Target, the C2 domain of mouse Synaptotagmin-like protein 2: NRGEMKLALQYVPEPSPGKKLPTTGEVHIWVKECLDLPLLRGSHLNSFVKCTILPDTSRKSRQKTRAVGKTTNPVFNHTMVYDGFRPEDLMEACVELTVWDHYKLTNQFLGGLRIGFGTGKSYGTEVDWM

Starting antibody Fv, with H: for heavy-chain and L: for light-chain residues, each numbered sequentially along its chain: VH: EVQLEQSGAELMKPGASVKISCKATGYTVVDNEIEWIKQRPGHSLEWIGEIFSLFGRIYYNEKVKGKVTFTADASSNTAYMQLSSLTSEDSAVYYCARETTALGYWGQGTTLTVSS VL: DIELTQSPATLSVTPGDSVSLSCRASQSVDNYLHWYQQKSHESPRLLIKYTDELESGIPSRFSGSGSGTDFTLSINSVETEDFGVYFCQQDYGSPWTFGGGTKLDIK

Every structure and every binding outcome below is computed, by scoring model-built interfaces, and none has been measured.

## Step 1: H:55 and H:56

Q: In CDR-H2, H:Phe55 rests against target Glu96, Thr98, Phe109, Gly112, Leu113 and Arg114, and its backbone hydrogen-bonds to Arg114. Its neighbour H:Gly56 only grazes Arg114. If it isn't too much trouble, could you let me know whether H:Phe55Leu plus H:Gly56Ser is likely to hurt the interaction with the target?

A: Yes, the pair is predicted to hurt it, so the baseline stays as it was. The model finds no reliable placement for either new residue. Leucine is smaller than phenylalanine and has no ring, so it may fill this broad contact less well, but the share of H:Gly56Ser is unknown.

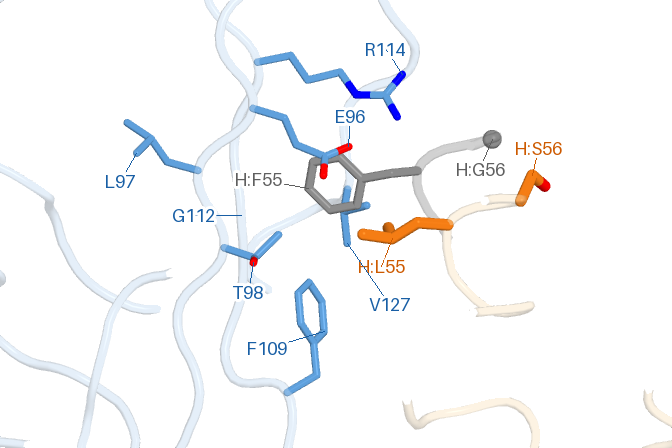
Close-up of H:Phe55Leu and H:Gly56Ser near target Glu96, Thr98, Phe109 and Arg114, with the old side chains gray, the new ones orange and the target's residues blue. These views use one predicted model apiece and draw its polar contacts as dashes; the discussion ignores those that don't recur across predictions.

## Step 2: H:26 and L:91

Q: H:Gly26, in CDR-H1, lightly touches target Gln108. L:Asp91, in CDR-L3, hydrogen-bonds to Ser61 through its backbone. Would the H:Gly26Val, L:Asp91Tyr variant bind the target weaker than the baseline, or stronger?

A: Weaker, most likely, and the baseline is kept. Neither new residue gets a trustworthy position. One plausible factor is charge: L:Asp91Tyr removes a negative charge close to a target stretch rich in arginine and lysine. The two mutations are not separated here.

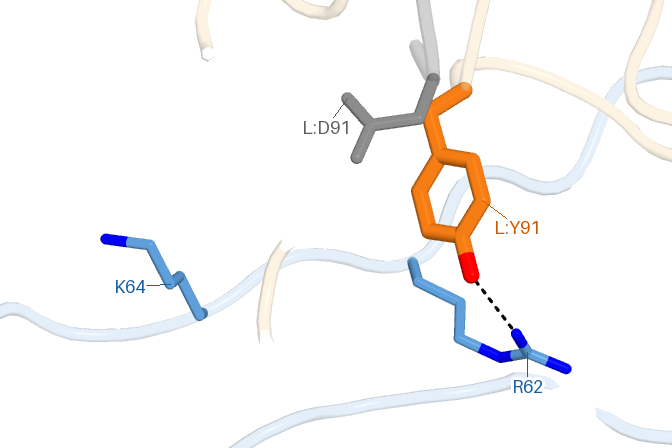
Close-up of L:Asp91Tyr with target Arg62 and Lys64.

## Step 3: H:55, H:57 and H:99

Q: The baseline's H:Phe55 still has its broad contact around target Thr98 and Arg114. H:Arg57, also in CDR-H2, forms a salt bridge with Glu96 but sits near the like-charged Arg62. H:Glu99, in CDR-H3, forms salt bridges with Lys50, Arg62 and Lys64. Would H:Phe55Arg, H:Arg57Phe and H:Glu99Asp together help or hurt the interaction with the target?

A: Hurt, according to the prediction, and the baseline does not change. None of the three new residues settles into a dependable pose. H:Phe55Arg may well contribute, since it puts a positive charge near target Arg114 in place of a hydrophobic ring, but the three mutations cannot be told apart.

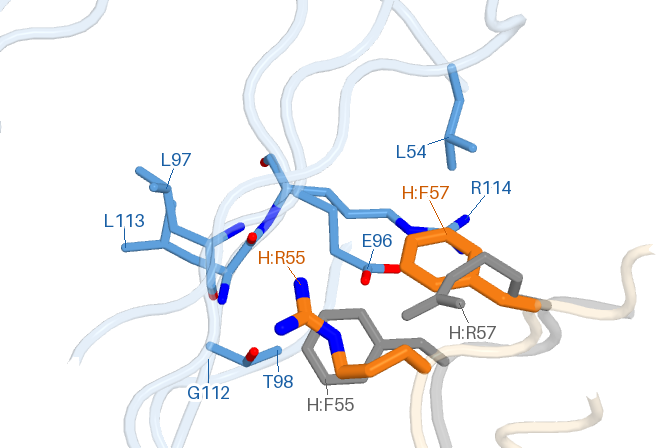
Close-up of H:Phe55Arg and H:Arg57Phe, laid onto the earlier design's pose, near target Glu96, Thr98, Leu113 and Arg114.

## Step 4: H:32 and H:57

Q: H:Asn32, in CDR-H1, brushes target Trp100 and Asn107. H:Arg57 has its salt bridge with Glu96 and its uneasy closeness to Arg62. Where does the H:Asn32Pro, H:Arg57Gly variant land relative to the baseline?

A: Below it, by prediction, so the baseline carries on. Again the model cannot place the new residues with confidence. Glycine has no side chain to pair with target Glu96, which is a likely cost, though H:Asn32Pro could matter as well.

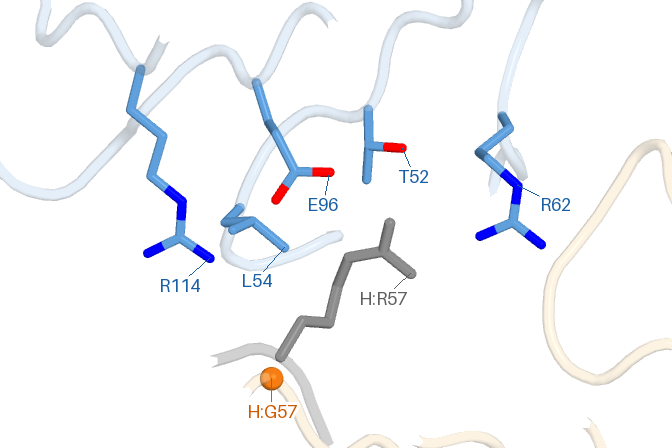
Close-up of H:Arg57Gly, laid onto the earlier design's pose, with target Leu54, Arg62 and Glu96.

## Step 5: H:50 and L:32

Q: H:Glu50, in CDR-H2, forms a salt bridge with target Arg62. L:Tyr32, in CDR-L1, makes slight contact with Arg62, Gln63 and Lys64. I'd be very thankful if you could tell me whether the H:Glu50Ile, L:Tyr32His variant loses or gains affinity relative to the baseline.

A: It is predicted to lose affinity, and the baseline stands. No firm pose emerges for either replacement. Isoleucine is uncharged and cannot keep the salt bridge with Arg62, a probable part of the loss. What L:Tyr32His adds is unclear.

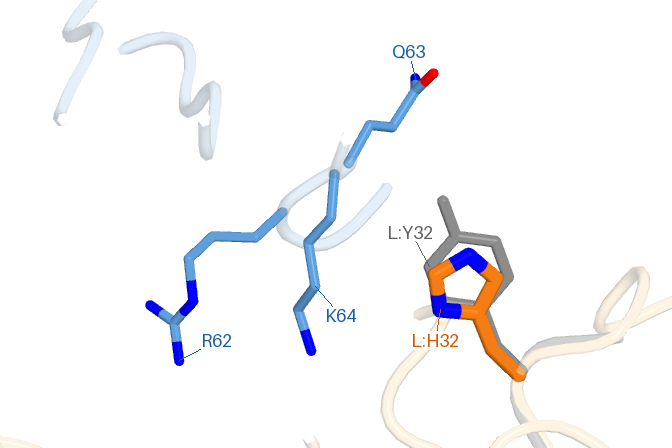
Close-up of L:Tyr32His, laid onto the earlier design's pose, with target Arg62, Gln63 and Lys64.

## Step 6: H:100 and L:32

Q: H:Thr100, in CDR-H3, hydrogen-bonds to target Lys50 through its backbone and lies against Asn107. L:Tyr32 has the same slight contacts as before. Rate H:Thr100Glu with L:Tyr32Pro as a modification to the binder's binding.

A: Harmful, most likely, so the baseline remains. The new residues have no dependable placement. The contacts don't explain the result: a negative charge near target Lys50 might have been expected to suit, and either mutation could be the cause.

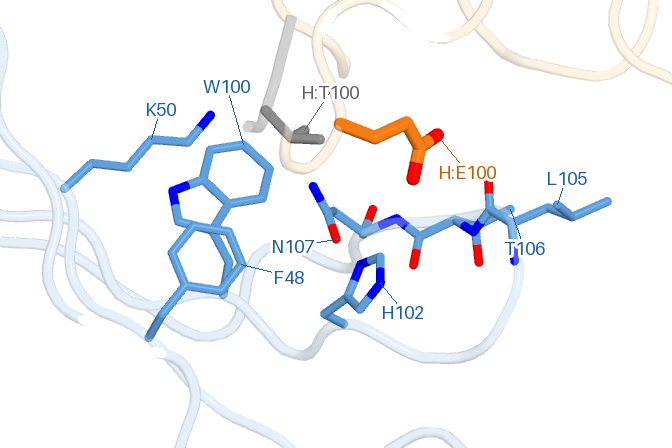
Close-up of H:Thr100Glu with target Lys50, Trp100, Leu105 and Asn107.

## Step 7: H:32 and H:101

Q: H:Asn32 brushes target Trp100 and Asn107. H:Thr101, in CDR-H3, hydrogen-bonds to Lys64 through its backbone. If it isn't too much trouble, could you let me know whether H:Asn32Lys plus H:Thr101Val is likely to hurt the interaction with the target?

A: Yes, the prediction is that it does, and the baseline is unchanged. Neither residue is placed reliably. The reason is open, because valine also has a backbone that could in principle make the bond to Lys64.

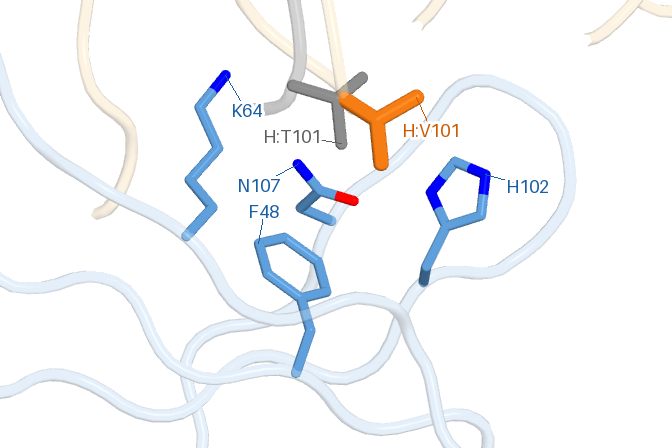
Close-up of H:Thr101Val with target Phe48, Lys64, His102 and Asn107.

## Step 8: H:55 and H:105

Q: H:Phe55 keeps its wide contact in the baseline. H:Tyr105, in CDR-H3, uses its side chain to hydrogen-bond to the backbone of target Leu105. Would the H:Phe55Leu, H:Tyr105Phe variant bind the target weaker than the baseline, or stronger?

A: Probably neither; the two are predicted to be roughly equal, and the baseline is retained. H:Leu55 now rests on Glu96 alone, with the backbone bond to Arg114 intact. H:Phe105 gives up its hydrogen bond but lies against target Leu105. That hydrophobic contact may offset part of what is lost.

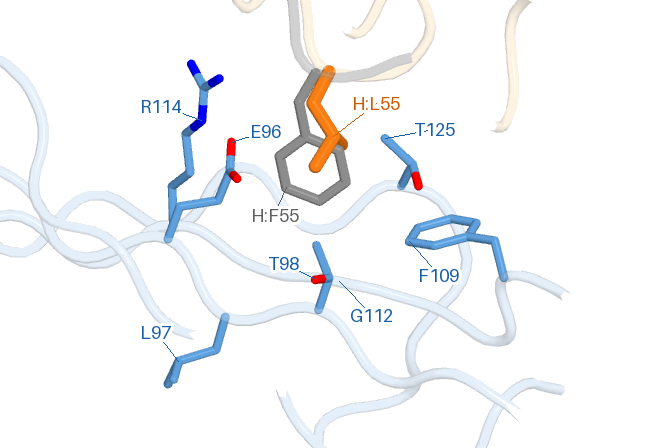
Close-up of H:Phe55Leu with target Glu96, Thr98, Phe109 and Arg114.

## Step 9: H:54 and L:50

Q: H:Leu54, in CDR-H2, sits against target Phe109. L:Tyr50, in CDR-L2, hydrogen-bonds to Lys64. Would H:Leu54Gln with L:Tyr50His help or hurt the interaction with the target?

A: Hurt, by prediction, which leaves the baseline in place. The model gives no steady pose for either new side chain. Glutamine is polar, so it is probably a poorer match for Phe109 than leucine, but L:Tyr50His may share the blame.

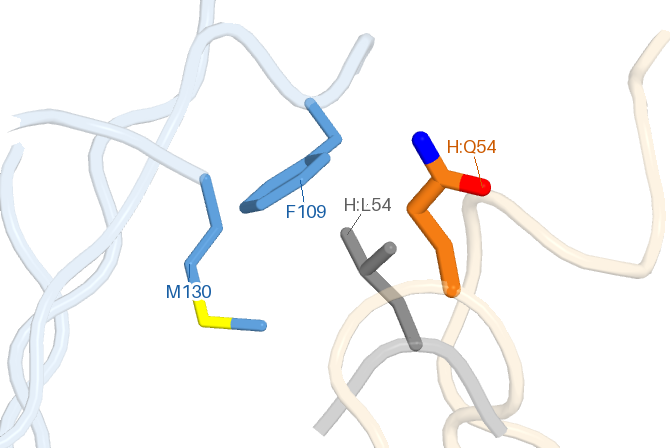
Close-up of H:Leu54Gln with target Phe109 and Met130.

## Step 10: H:55 and L:32

Q: H:Phe55 and L:Tyr32 have the contacts already described, the first broad and the second slight. Where does the H:Phe55Arg, L:Tyr32Asp variant land relative to the baseline?

A: Below it, the prediction says, and the baseline holds. Neither residue finds a believable position. As in Step 3, arginine at H:55 brings positive charge toward target Arg114, a plausible cost. L:Tyr32Asp is not isolated.

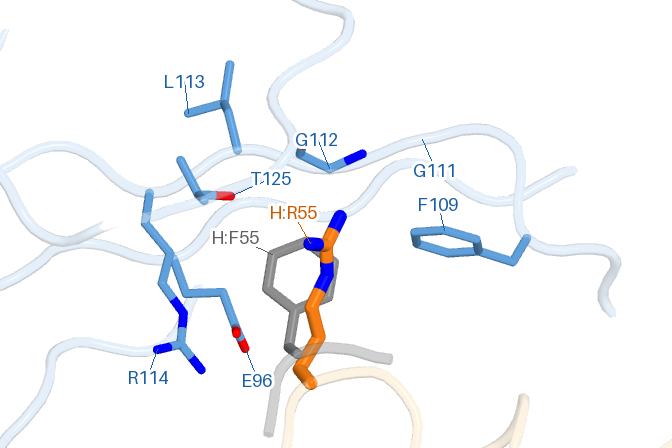
Close-up of H:Phe55Arg with target Glu96, Phe109, Leu113 and Arg114.

## Step 11: H:54, H:100 and H:101

Q: H:Leu54 sits against target Phe109. The backbones of H:Thr100 and H:Thr101 hydrogen-bond to Lys50 and Lys64 respectively, and H:Thr100 also lies against Asn107. I'd be very thankful if you could tell me whether the H:Leu54Ile, H:Thr100Asp, H:Thr101Asp variant loses or gains affinity relative to the baseline.

A: It is predicted to gain affinity, and it becomes the new baseline. H:Ile54 stays against Phe109, H:Asp100 hydrogen-bonds to Asn107, and H:Asp101 forms a salt bridge with Lys64. H:Arg98 loses its hydrogen bond to the backbone of Asn107. Added negative charge facing target lysines is a likely benefit, though the three mutations arrive together.

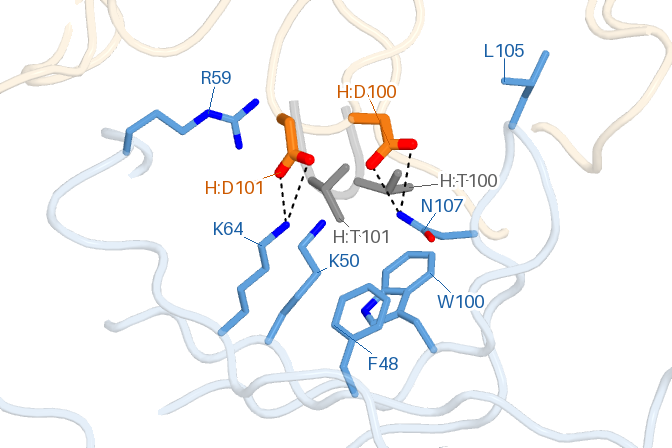
Close-up of H:Thr100Asp and H:Thr101Asp with target Lys50, Arg59, Lys64 and Asn107.

## Step 12: H:54 and H:100

Q: In the new baseline, H:Ile54 rests on target Phe109 and H:Asp100 hydrogen-bonds to Asn107. Rate H:Ile54Leu with H:Asp100Thr, which restores the starting residues at both positions, as a modification to the binder's binding.

A: Harmful, most likely, so the baseline is kept. H:Leu54 still meets Phe109, while H:Thr100 only skims Lys50 and Asn107. H:Arg98 regains its bond to the backbone of Asn107. Since H:Asp101 is still present, it does not seem to account for the whole of Step 11's predicted gain. The weaker contact at H:100 is the more visible change, but the pair is not separated.

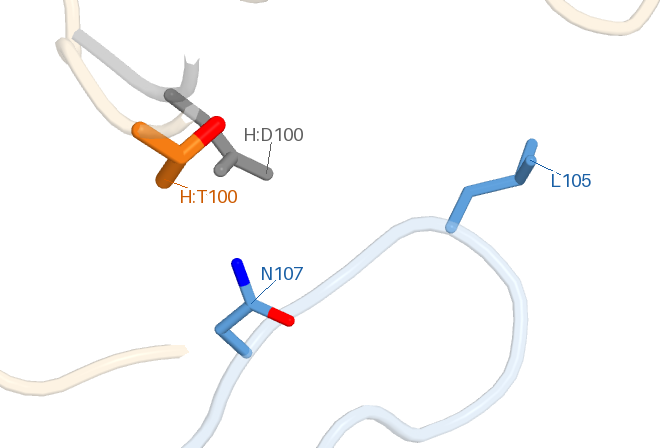
Close-up of H:Asp100Thr with target Leu105 and Asn107.

## Step 13: H:31 and H:33

Q: Both positions are in CDR-H1. H:Asp31 barely reaches target Trp100 and Phe109, and H:Glu33 forms salt bridges with Lys50 and Arg62. If it isn't too much trouble, could you let me know whether H:Asp31His plus H:Glu33Ile is likely to hurt the interaction with the target?

A: No, it should actually help, by prediction, and the variant becomes the baseline. H:His31 now lies against Phe109, while H:Ile33 has only a faint contact with Arg62. Nearby, H:Asn32 gains contact with Trp100, and H:Arg57 and H:Tyr59 with Leu54, as H:Phe52 lets go of Trp100 and Phe109. An aromatic histidine plausibly suits Phe109 better than a charged aspartate does. The predicted gain comes despite the lost salt bridges.

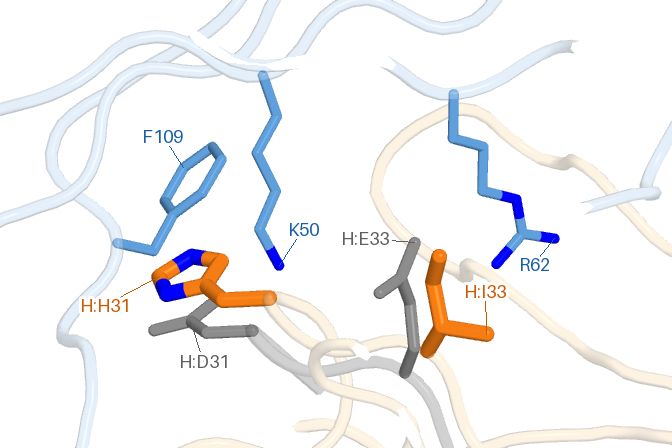
Close-up of H:Asp31His and H:Glu33Ile with target Lys50, Arg62 and Phe109.

## Step 14: H:59 and L:94

Q: H:Tyr59, in CDR-H2, touches target Leu54, Pro55 and Thr57, and its side chain hydrogen-bonds to the backbone of Pro55. L:Ser94, in CDR-L3, lightly meets Thr57 and Ser58. Would the H:Tyr59Trp, L:Ser94Val variant bind the target weaker than the baseline, or stronger?

A: Weaker, most likely, and the baseline stays. H:Trp59 keeps only Leu54, and L:Val94 just grazes Asp56. H:Phe55 gains Met130, but H:Asp101, L:Tyr50 and L:Tyr92 each lose a contact with Arg59 or Ser58. The lost hydrogen bond at H:59 is one plausible cause.

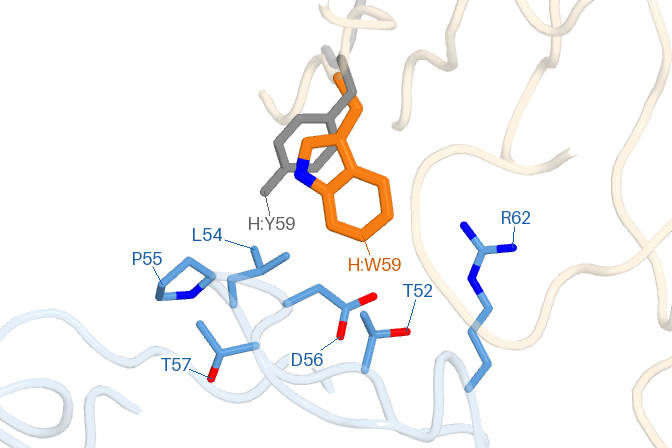
Close-up of H:Tyr59Trp with target Leu54, Pro55, Asp56 and Thr57.

## Step 15: H:105 and L:50

Q: H:Tyr105 hydrogen-bonds through its side chain to the backbone of target Leu105. L:Tyr50 now lies against Arg59. Would H:Tyr105Leu with L:Tyr50Trp help or hurt the interaction with the target?

A: Hurt, and by a large margin in the prediction, so the baseline remains. H:Leu105 has no lasting contact, L:Trp50 only skims Lys64, and the whole pose shifts. A few contacts appear, such as a salt bridge from H:Glu99 to Lys50, but H:Asn32 and H:Tyr59 lose theirs. Leucine has neither the hydroxyl of tyrosine nor the ring that phenylalanine kept in Step 8, which may matter. The part played by L:Tyr50Trp is unresolved.

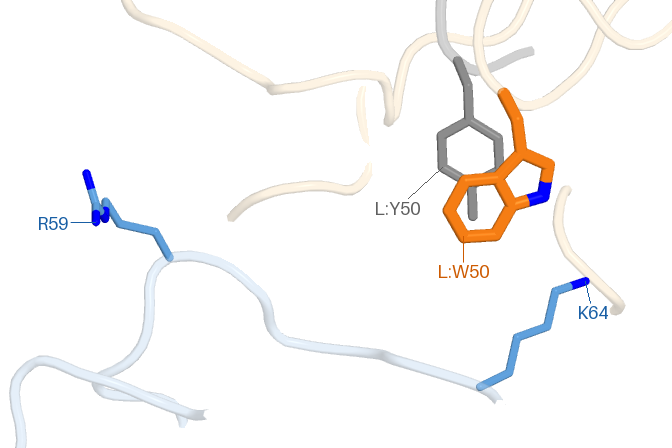
Close-up of L:Tyr50Trp with target Arg59 and Lys64.

## Step 16: H:35, L:93 and L:94

Q: H:Glu35, in CDR-H1, has no steady target contact in this baseline. In CDR-L3, L:Gly93 grazes target Ser58, and L:Ser94 grazes Thr57 and Ser58. Where does the H:Glu35Thr, L:Gly93Lys, L:Ser94Gly variant land relative to the baseline?

A: Far below it, by prediction, and the baseline is untouched. H:Thr35 and L:Gly94 make no steady contact, and L:Lys93 brushes Ser58 and Arg59. L:Tyr92 gains Arg59, but H:Glu99 loses its salt bridge there and H:Tyr59 loses Pro55. A lysine beside target Arg59 sets like charges together, a possible factor among three mutations.

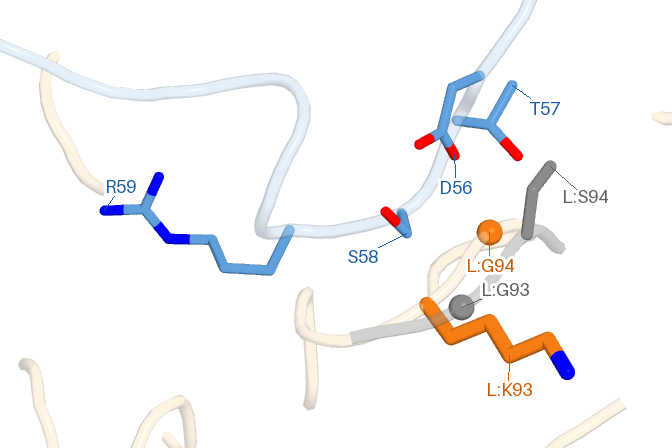
Close-up of L:Gly93Lys and L:Ser94Gly with target Asp56, Thr57, Ser58 and Arg59.

## Step 17: H:52 and L:92

Q: H:Phe52, in CDR-H2, lies against target Thr98. L:Tyr92, in CDR-L3, rests on Lys60 and hydrogen-bonds to Ser58 through its backbone. I'd be very thankful if you could tell me whether the H:Phe52Tyr, L:Tyr92Gly variant loses or gains affinity relative to the baseline.

A: It is expected to gain affinity, and it replaces the baseline. H:Tyr52 lightly touches Glu96, Thr98 and Trp100, and L:Gly92 faintly meets Ser58 and Lys60. L:Trp96 gains contact with Arg62, while H:Tyr59 loses Leu54 and Pro55. These contacts don't clearly explain the improvement.

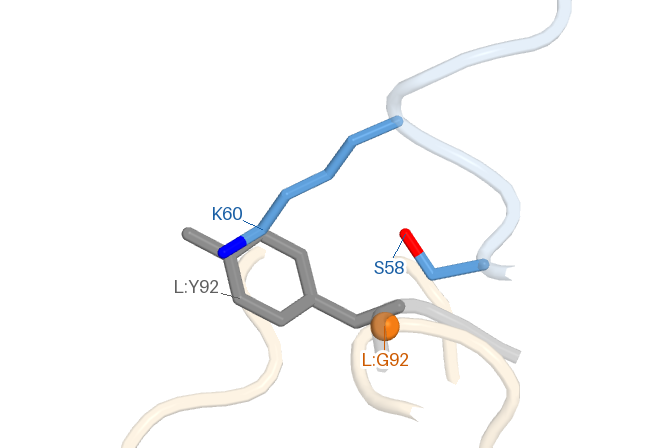
Close-up of L:Tyr92Gly with target Ser58 and Lys60.

## The final design

Q: Which design is the overall best?

A: The Step 17 variant, predicted to be far better than the start. It combines H:Asp31His, H:Glu33Ile, H:Phe52Tyr, H:Leu54Ile, H:Thr100Asp, H:Thr101Asp and L:Tyr92Gly.

Final sequence: VH: EVQLEQSGAELMKPGASVKISCKATGYTVVHNIIEWIKQRPGHSLEWIGEIYSIFGRIYYNEKVKGKVTFTADASSNTAYMQLSSLTSEDSAVYYCAREDDALGYWGQGTTLTVSS VL: DIELTQSPATLSVTPGDSVSLSCRASQSVDNYLHWYQQKSHESPRLLIKYTDELESGIPSRFSGSGSGTDFTLSINSVETEDFGVYFCQQDGGSPWTFGGGTKLDIK

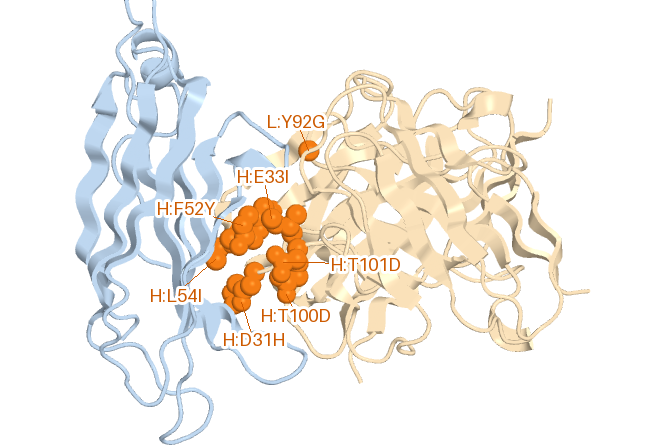
The whole final complex, with the target pale blue, the binder pale orange and the side chains that differ from the start shown as orange spheres.

## What this target wants from a binder

Q: Which positions carry the interface, and what does each need?

A: The predictions favor hydrophobic and aromatic side chains on one side of the interface. H:Phe55 spans target Glu96, Thr98, Gly112, Leu113 and Arg114. Leucine there was on par in one pair and worse in another, while arginine appeared only in losing combinations. H:54 favors an aliphatic residue against Phe109 and Met130. H:His31 also meets Phe109, and H:Asn32 meets Trp100.

Facing the target's basic residues, they favor acids: H:Glu50 for Arg62, H:Glu99 for Arg59 and Arg62, H:Asp100 for Lys50, H:Asp101 for Lys64 and L:Asp91 for Arg59. An acid is not needed everywhere, since H:Glu33Ile was part of a gain, and glutamate at H:100 was part of a loss. The reverse pairing, H:Arg57 with target Glu96, also looks worth keeping.

Tyrosine looks like the safer choice at H:59, L:32 and L:50, where every replacement tried came in a losing combination. H:105 seems to tolerate phenylalanine, but leucine there was in a badly losing pair. L:Ser94 is best left alone, whereas L:92 can apparently be glycine.

Q: What should be avoided?

A: The predictions caution against positive charge at H:55 and perhaps at L:93, a polar glutamine at H:54, and the loss of the acids that face arginine and lysine. Most mutations were tried in combination, so these are leanings about single positions, and whether any of these designs really binds is unknown.